# Side-chain swaps in a minibinder against a cyclophilin-like protein

A tryptophan on a beta strand is the landmark of this site on the cyclophilin TM1367-like domain-containing protein. Around it lie a second tryptophan, a tyrosine, a glutamate and several loops.

The target sequence, possibly one domain of the protein: MEKRIRIRSGSTAVNAVLCDSATAAAVWAALPVEASASTWGDEIYFPVPVVQPLDDSAAEVVQVGDIGYWPSGKAFCIFFGPTPVSRGEEIRPASAVNIIGRVLDDARILKSVRDGDEVTIEPVP

The starting binder, a helical miniprotein of 83 residues: QVPLDLREELDPGWAFRLAFKAARRERSSDETYDAIRALIEELDRRGGPVRIAEVDEALGRLSPALRRAFRRLARDHLERREQ

Co-folded model of the target and the binder:
């Protein structure tokens, strides 16, 4: 079964899919999630009630639309462009993340999300 | 506004991002950014949670304005964590 989710903040919403990893399964099992977003360049992130170590998907550079789990902050991360620690046009998390999914829509619309905005993640039937 | 409790702890990743954001708000020098990176790399190598007091003291040695900016950001972060 494909684990589809909807990520919403205010009038902005994107559809995404989670992969089959243990980390992704733990995130899926914790849905729905409601949290306060933080920004980090062209990344938004927020805490989730999930504790998982880095796994074989761990990445120090990611792609537009990647969804990561960040063990250092126990956070769900969505990348849509360079971060403050990126080199050139690369998309670089603050530290390595497990890749747990990807945004299916245009992830760059999440640029409208500000620090402190409420974000929800819900499973999609 | 709830006072910041300097005994509170942060995961190292949060300490790094908050200190870095403080430095950006204060338009800090490259030397200050380098000092922050070095501090957080040392704390991350230690592997455990970071006391806010440790970051506060180190940033205060760099500049009082940086310390104040960090304290505001840390307070906001802890308030959101409790929600």
């Amino acid at each position: 079964m494909e684990k589809r989710i909807r990520i919403r903040s205010g009038s902005t919403a994107v559809n995404a899919v989670l992969c089959d990893s243990a980390t992704a399964a733990a995130v899926w099992a914790a849905l729905p999630v409601e949290a306060s977003a933080s920004t980090w360049g062209d990344e938004i992130y927020f805490p989730v009630p999930v504790v998982q170590p880095l796994d074989d998907s761990a990445a120090e550079v990611v792609q537009v639309g990647d969804i990561g789990y960040w063990p250092s902050g126990k956070a769900f991360c969505i990348f849509f462009g360079p971060t403050p620690v990126s080199r050139g046009e690369e998309i670089r998390p603050a530290s390595a993340v497990n890749i747990i999914g990807r945004v299916l829509d245009d992830a760059r619309i999440l640029k409208s999300v500000r620090d402190g905005d409420e974000v929800t993640i819900e499973p999609v039937p | 506004q709830v006072p910041l409790d300097l005994r509170e702890e942060l995961d190292p990743g949060w300490a790094f991002r908050l200190a870095f954001k403080a430095a950006r708000r204060e338009r800090s020098s490259d030397e200050t950014y380098d000092a922050i990176r070095a501090l957080i790399e040392e704390l991350d190598r230690r592997g455990g949670p970071v006391r806010i007091a440790e970051v506060d003291e180190a940033l205060g040695r760099l500049s009082p304005a940086l310390r104040r900016a960090f304290r505001r950001l840390a307070r906001d972060h802890l308030e959101r964590r409790e929600q």

All structures and effects on binding were computed with a model rather than measured. Each trial modified the working design, meaning the best-ranked binder up to that point, and was compared with it. Swaps always refer to binder residues.

1. The swap R17->I was made in helix 1 of the starting design, which could not be placed reliably on the target, so the arginine's contacts were unknown. The variant ranked better and became the working design. I17 rested against target W40, W70 and A94. In this background, a compact hydrophobic side chain probably helped the helix settle onto the tryptophans.

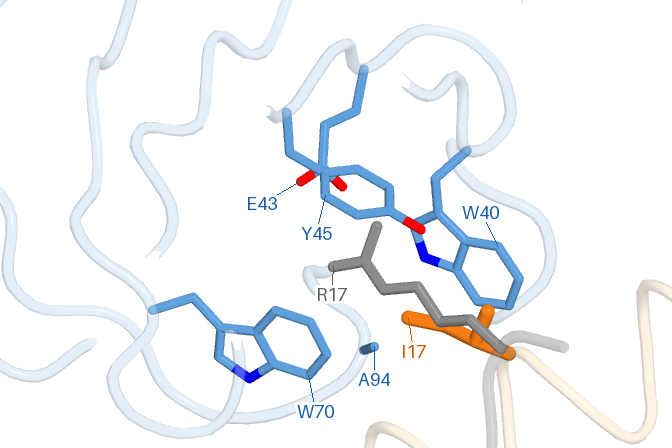
The R17->I swap, with the old side chain in gray, the new one in orange, and target W40, E43, Y45, W70 and A94 in blue. Dashes in these pictures mark polar contacts in a single prediction; some don't hold up in repeat predictions, and the text doesn't count them.

2. E82->R reversed the charge of a helix 4 residue that had no lasting contact with the target. The ranking was essentially unchanged, and E82 was kept. The arginine found no partner either, which probably explains why the charge mattered so little.

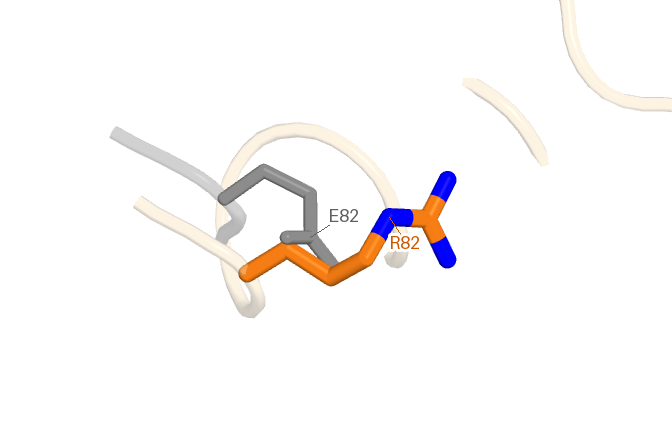
The E82->R swap, with no target residue near enough to be drawn.

3. In helix 2, I40->K replaced an isoleucine that did not consistently reach the target. This was predicted to improve binding and was carried forward. K40 lay against target V85 and hydrogen-bonded to the backbone of target A94. Lysine plausibly suited this spot because its long hydrocarbon stem can pack while its amine reaches a carbonyl. Binder E41 also gained a salt bridge to target R87, although binder F16 and F20 lost contact with target W40.

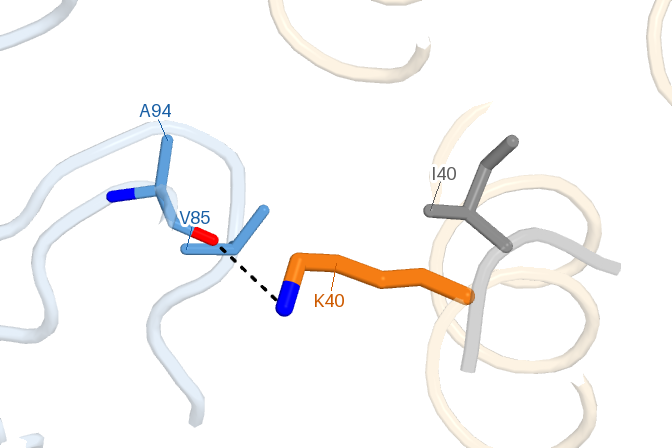
The I40->K swap beside target V85 and A94.

4. K21->S shortened a helix 1 lysine that hydrogen-bonded to the backbone of target T39. The two designs came out about level, so K21 stayed. Serine made no persistent contact, suggesting that this hydrogen bond contributed little at that stage, as often happens when water can supply an equivalent.

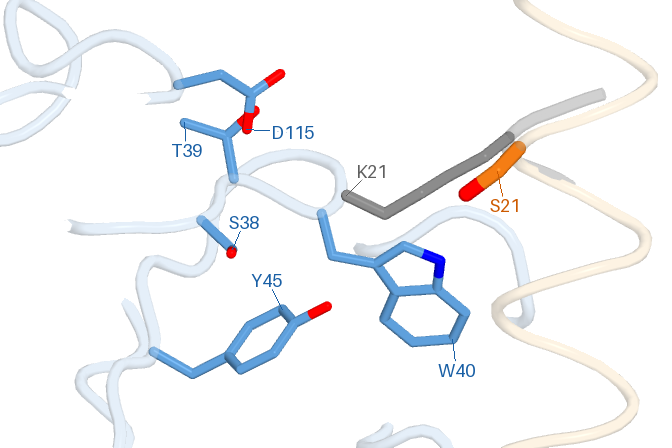
The K21->S swap with target S38, T39, W40, Y45 and D115.

5. Two helix 2 swaps came together, R37->Y and L39->M. R37 had hydrogen-bonded to the backbone of target P84, while L39 had no regular target partner. The pair ranked higher, and both were retained. Y37 only grazed target V85, and M39 remained uninvolved, but the binder shifted. Its D11 left target S72 for a salt bridge with target K74, its G13 formed a backbone-to-backbone hydrogen bond with target S72, and its W14 came off target W70. The gain may have come from this repositioning, and neither swap can be credited alone.

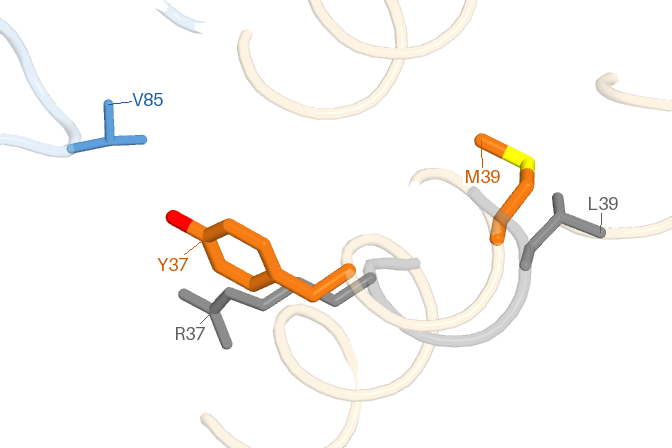
The R37->Y and L39->M swaps near target V85, with the old binder overlaid on the new pose.

6. R80->Y changed a helix 4 arginine that touched target S36, hydrogen-bonded to the backbone of target A37 and formed a salt bridge with target D115. The variant came out behind in the prediction and was dropped. Y80 lay against target P47 instead, and the binder moved, losing the bridge from its D11 to target K74. A neutral ring probably could not replace the arginine's charge pairing.

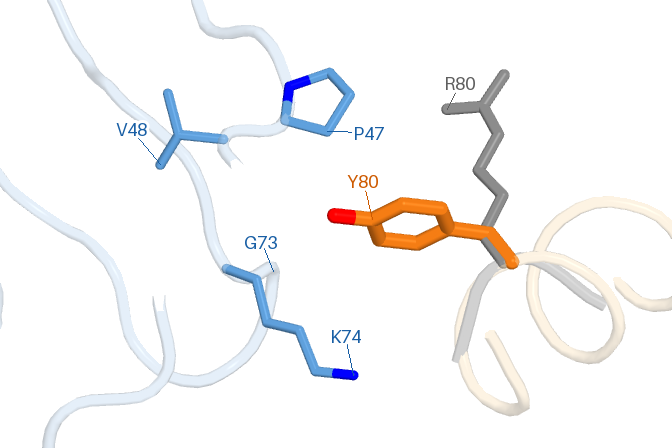
The R80->Y swap with target P47, V48, G73 and K74, the old binder overlaid on the new pose.

7. With I17->W, the largest side chain replaced the isoleucine seated against target W40, W70 and A94. The result ranked far worse, and I17 remained. No reliable binding arrangement emerged, leaving no contacts to interpret. A rigid double ring may have been too bulky for the space between the target's aromatic residues.

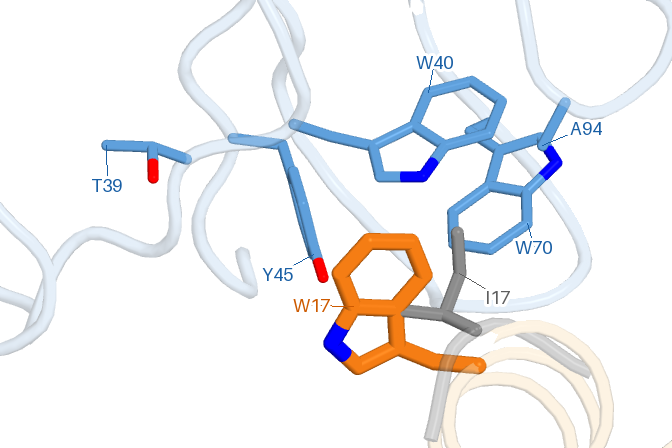
The I17->W swap among target T39, W40, Y45, W70 and A94.

8. I17->Y and F20->Y put two tyrosines into helix 1. I17 had contacted target W40, W70 and A94, and F20 had contacted target W40, P84 and V85. Together they were predicted to impair binding severely, and neither was kept. The binder's placement became uncertain. Either a ring at position 17 or a hydroxyl buried at position 20 could have been responsible, but the trial did not separate them.

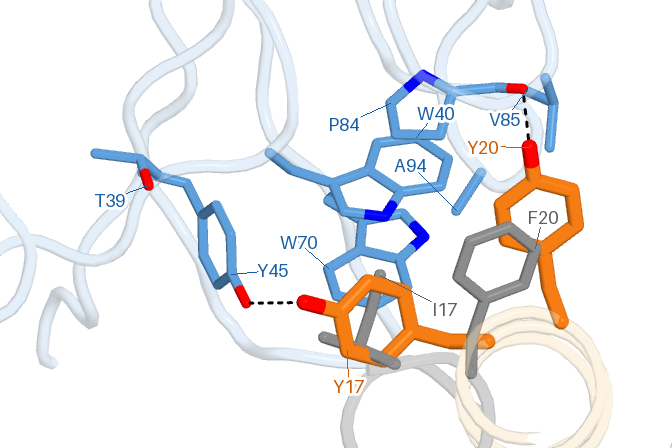
The I17->Y and F20->Y swaps with target T39, W40, Y45, W70, P84, V85 and A94.

9. I17->L exchanged the same isoleucine, still against target W40, W70 and A94, for its isomer. This variant ranked far lower and was set aside. Leucine touched both tryptophans and target Y45, but not target A94. Elsewhere, binder R24 met target P84, and binder R80 lost its bridge to target D115. Leucine branches one carbon farther from the backbone, so shape apparently mattered beyond hydrophobicity, though these modest contact changes do not fully explain so large a drop.

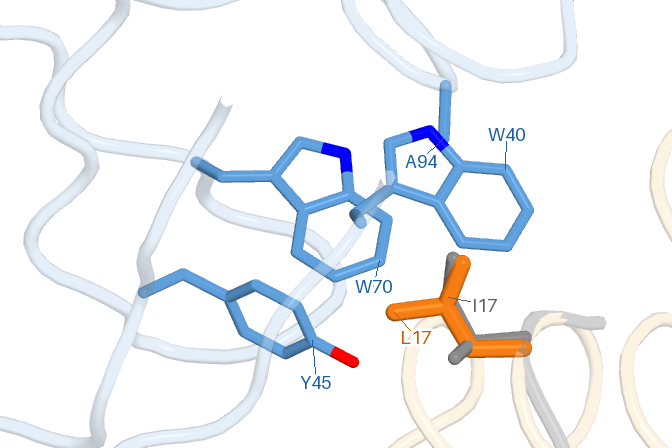
The I17->L swap among target W40, Y45, W70 and A94.

10. K21->G and R80->E removed two positive charges. K21 had bonded to the backbone of target T39 and leaned on target W40, while R80 had engaged target S36, A37 and D115. The variant was expected to be a much weaker binder and was discarded. It could not be positioned with confidence. Glutamate may have repelled target D115, and glycine may have loosened helix 1, but their shares are unknown.

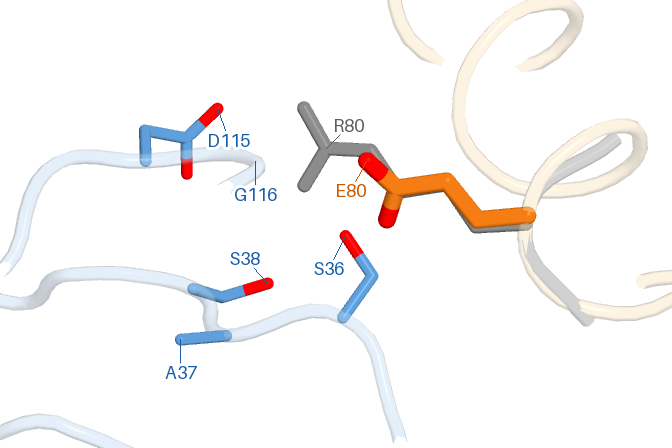
The R80->E swap with target S36, A37, S38, D115 and G116, the variant overlaid on the earlier design's pose.

11. At the start of helix 1, P12->N replaced a proline that just brushed target S72. The ranking hardly moved, and P12 was retained. Asparagine brushed the same residue, while binder R24 gained packing against target P84 and binder D11 lost its packing against target K74. Position 12 seemed too peripheral for this exchange to matter.

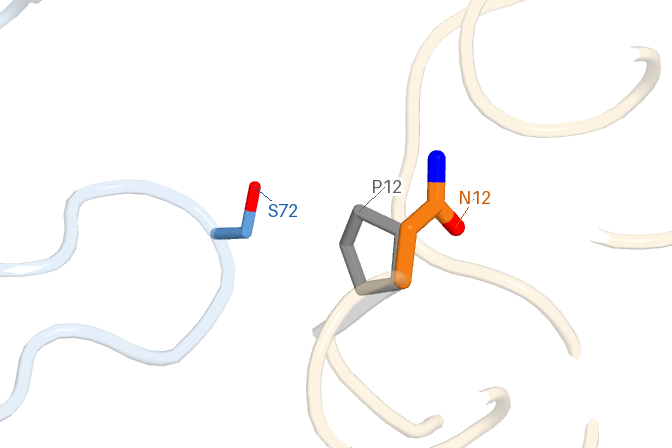
The P12->N swap beside target S72.

12. G13->S added a small polar side chain where the glycine backbone had hydrogen-bonded to that of target S72. It came out ahead in the prediction and entered the working design. S13 hydrogen-bonded to target S95 and the backbone of target A94. The binder also shifted: its D11 returned from target K74 to S72, and its W14 left target Y45 to meet W70 and bond to the S72 backbone. The hydroxyl likely helped by finding polar partners while taking up little room.

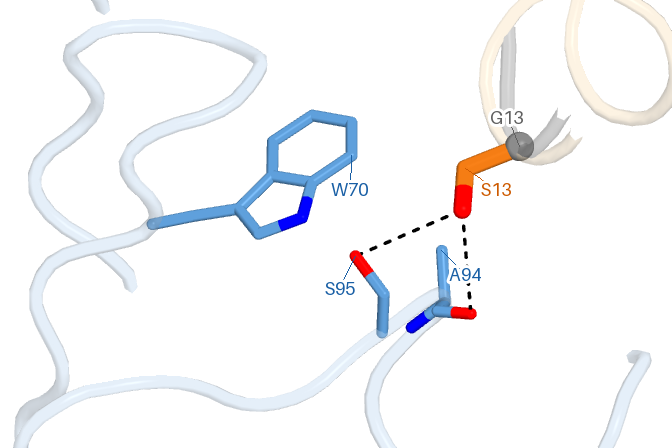
The G13->S swap with target W70, A94 and S95, the old binder overlaid on the new pose.

13. F16->M and Y37->L replaced two aromatic residues. F16, in helix 1, had rested on target W40 and V85, and Y37 by then hydrogen-bonded to the backbone of target P84. The combination ranked far worse and was not adopted. M16 made no lasting contact, and L37 touched target V85. Hydrogen bonds from binder S13 and K21 to the target backbone also disappeared. The loss of either ring might have unsettled the interface.

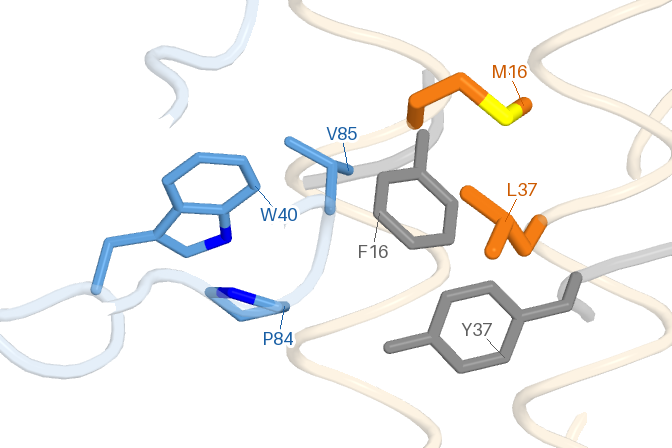
The F16->M and Y37->L swaps near target W40, P84 and V85.

14. I17->R and Y37->R restored two starting residues, replacing the isoleucine against target W40, W70 and A94 and the tyrosine bonded to target P84. The prediction put this variant far behind, leaving the working design as it was. R17 nevertheless packed among target W40, Y45, W70 and A94, hydrogen-bonded through its backbone to W40, and formed a salt bridge with target E43. R37 kept the P84 bond. Binder F16 lost its hold on target W40 and V85, and binder S13 its bond to target A94, but the contacts alone do not explain the size of the fall.

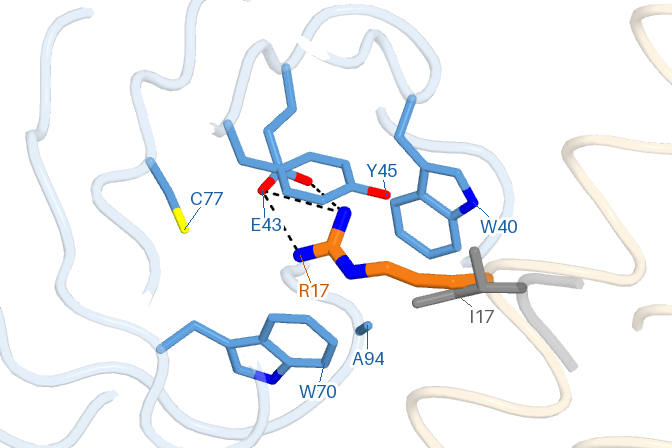
The I17->R swap among target W40, E43, Y45, W70, C77 and A94.

15. Y37->L was made alone, removing the tyrosine that bonded to the backbone of target P84. It was predicted to impair binding greatly, so Y37 stayed. Leucine had no stable target contact, binder S13 lost its bond to target A94, and binder R24 lost a salt bridge to target D115. Leucine probably lacked the reach and polar tip to engage this loop. This swap could therefore have sufficed for the drop in trial 13, leaving the effect of F16->M unresolved.

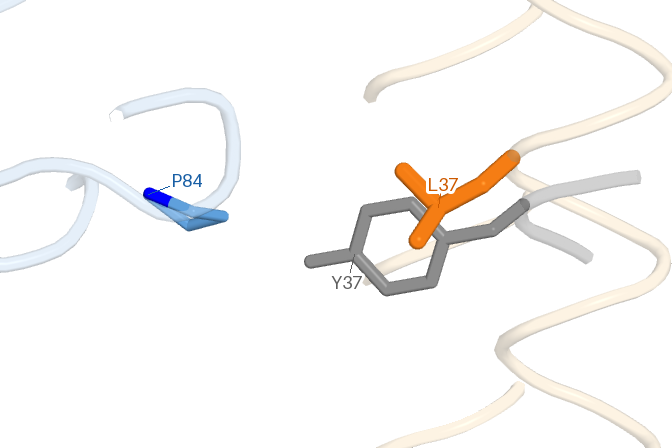
The Y37->L swap beside target P84.

16. F16->I and I17->R changed neighbours in helix 1, where F16 had touched target W40 and V85, and I17 target W40, W70 and A94. The pair ranked higher and became the working design. I16 only skimmed its predecessor's partners, while R17 made the same contacts as in trial 14, including the salt bridge to target E43. Binder S13 gained contacts with target W70 and S72, and binder F20 with target V85, though some polar contacts elsewhere were lost. Arginine can lie against aromatic rings while pairing its charge, yet it was also present in the start and in trial 14. Its value thus seemed to depend on its surroundings, perhaps on Y37 or the smaller residue at position 16.

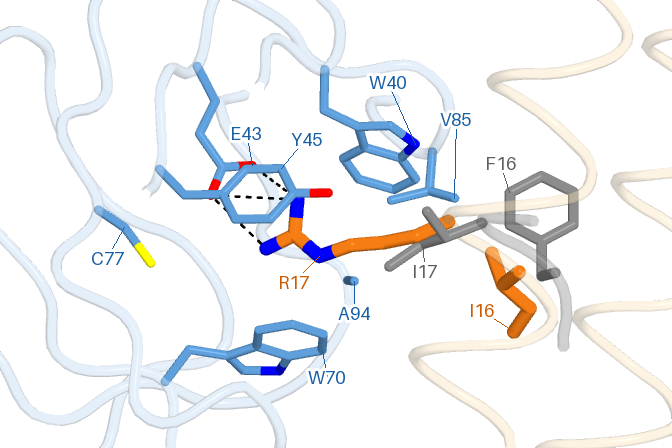
The F16->I and I17->R swaps with target W40, E43, Y45, W70, C77, V85 and A94.

The design from trial 16 was the best overall, ranking far better than the start, with a confidently predicted interface. It carried G13->S, F16->I, R37->Y, L39->M and I40->K, with position 17 back at arginine.

Its sequence: QVPLDLREELDPSWAIRLAFKAARRERSSDETYDAIYAMKEELDRRGGPVRIAEVDEALGRLSPALRRAFRRLARDHLERREQ

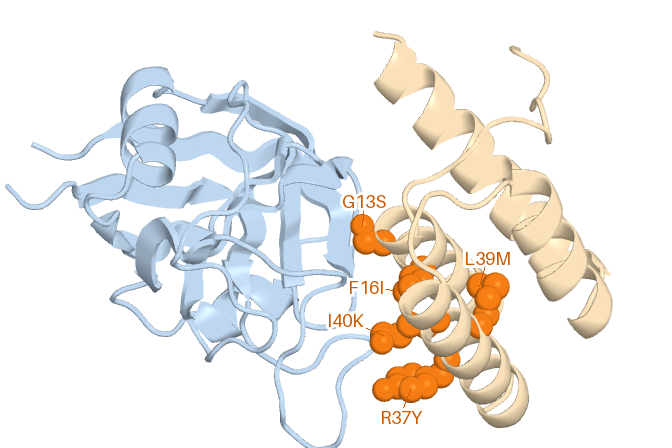
The whole final complex, with the target in pale blue, the binder in pale orange, and side chains that differ from the start as orange spheres.

The predictions favor a helix laid across target W40, Y45 and W70, with binder position 17 at its centre. Isoleucine suited that position, as did an arginine reaching target E43 when accompanied by binder I16 and Y37. Binder W14 and F20 supplied aromatic packing on either side, although neither was varied alone. A small hydrogen-bonding serine was favored at position 13, near target S72 and S95.

On helix 2, the predictions favor tyrosine at 37 and lysine at 40, both long enough to reach the target loop around V85. They also appear to favor positive charge near target D115, supplied earlier by binder R80 and in the final design by K21 and R25. The swaps at binder positions 12 and 82 made little difference. The predictions argue against tryptophan or leucine at 17, leucine at 37 and tyrosine at 80. Tyrosines at 17 and 20, glycine at 21 with glutamate at 80, and arginines at both 17 and 37 were disfavored as pairs.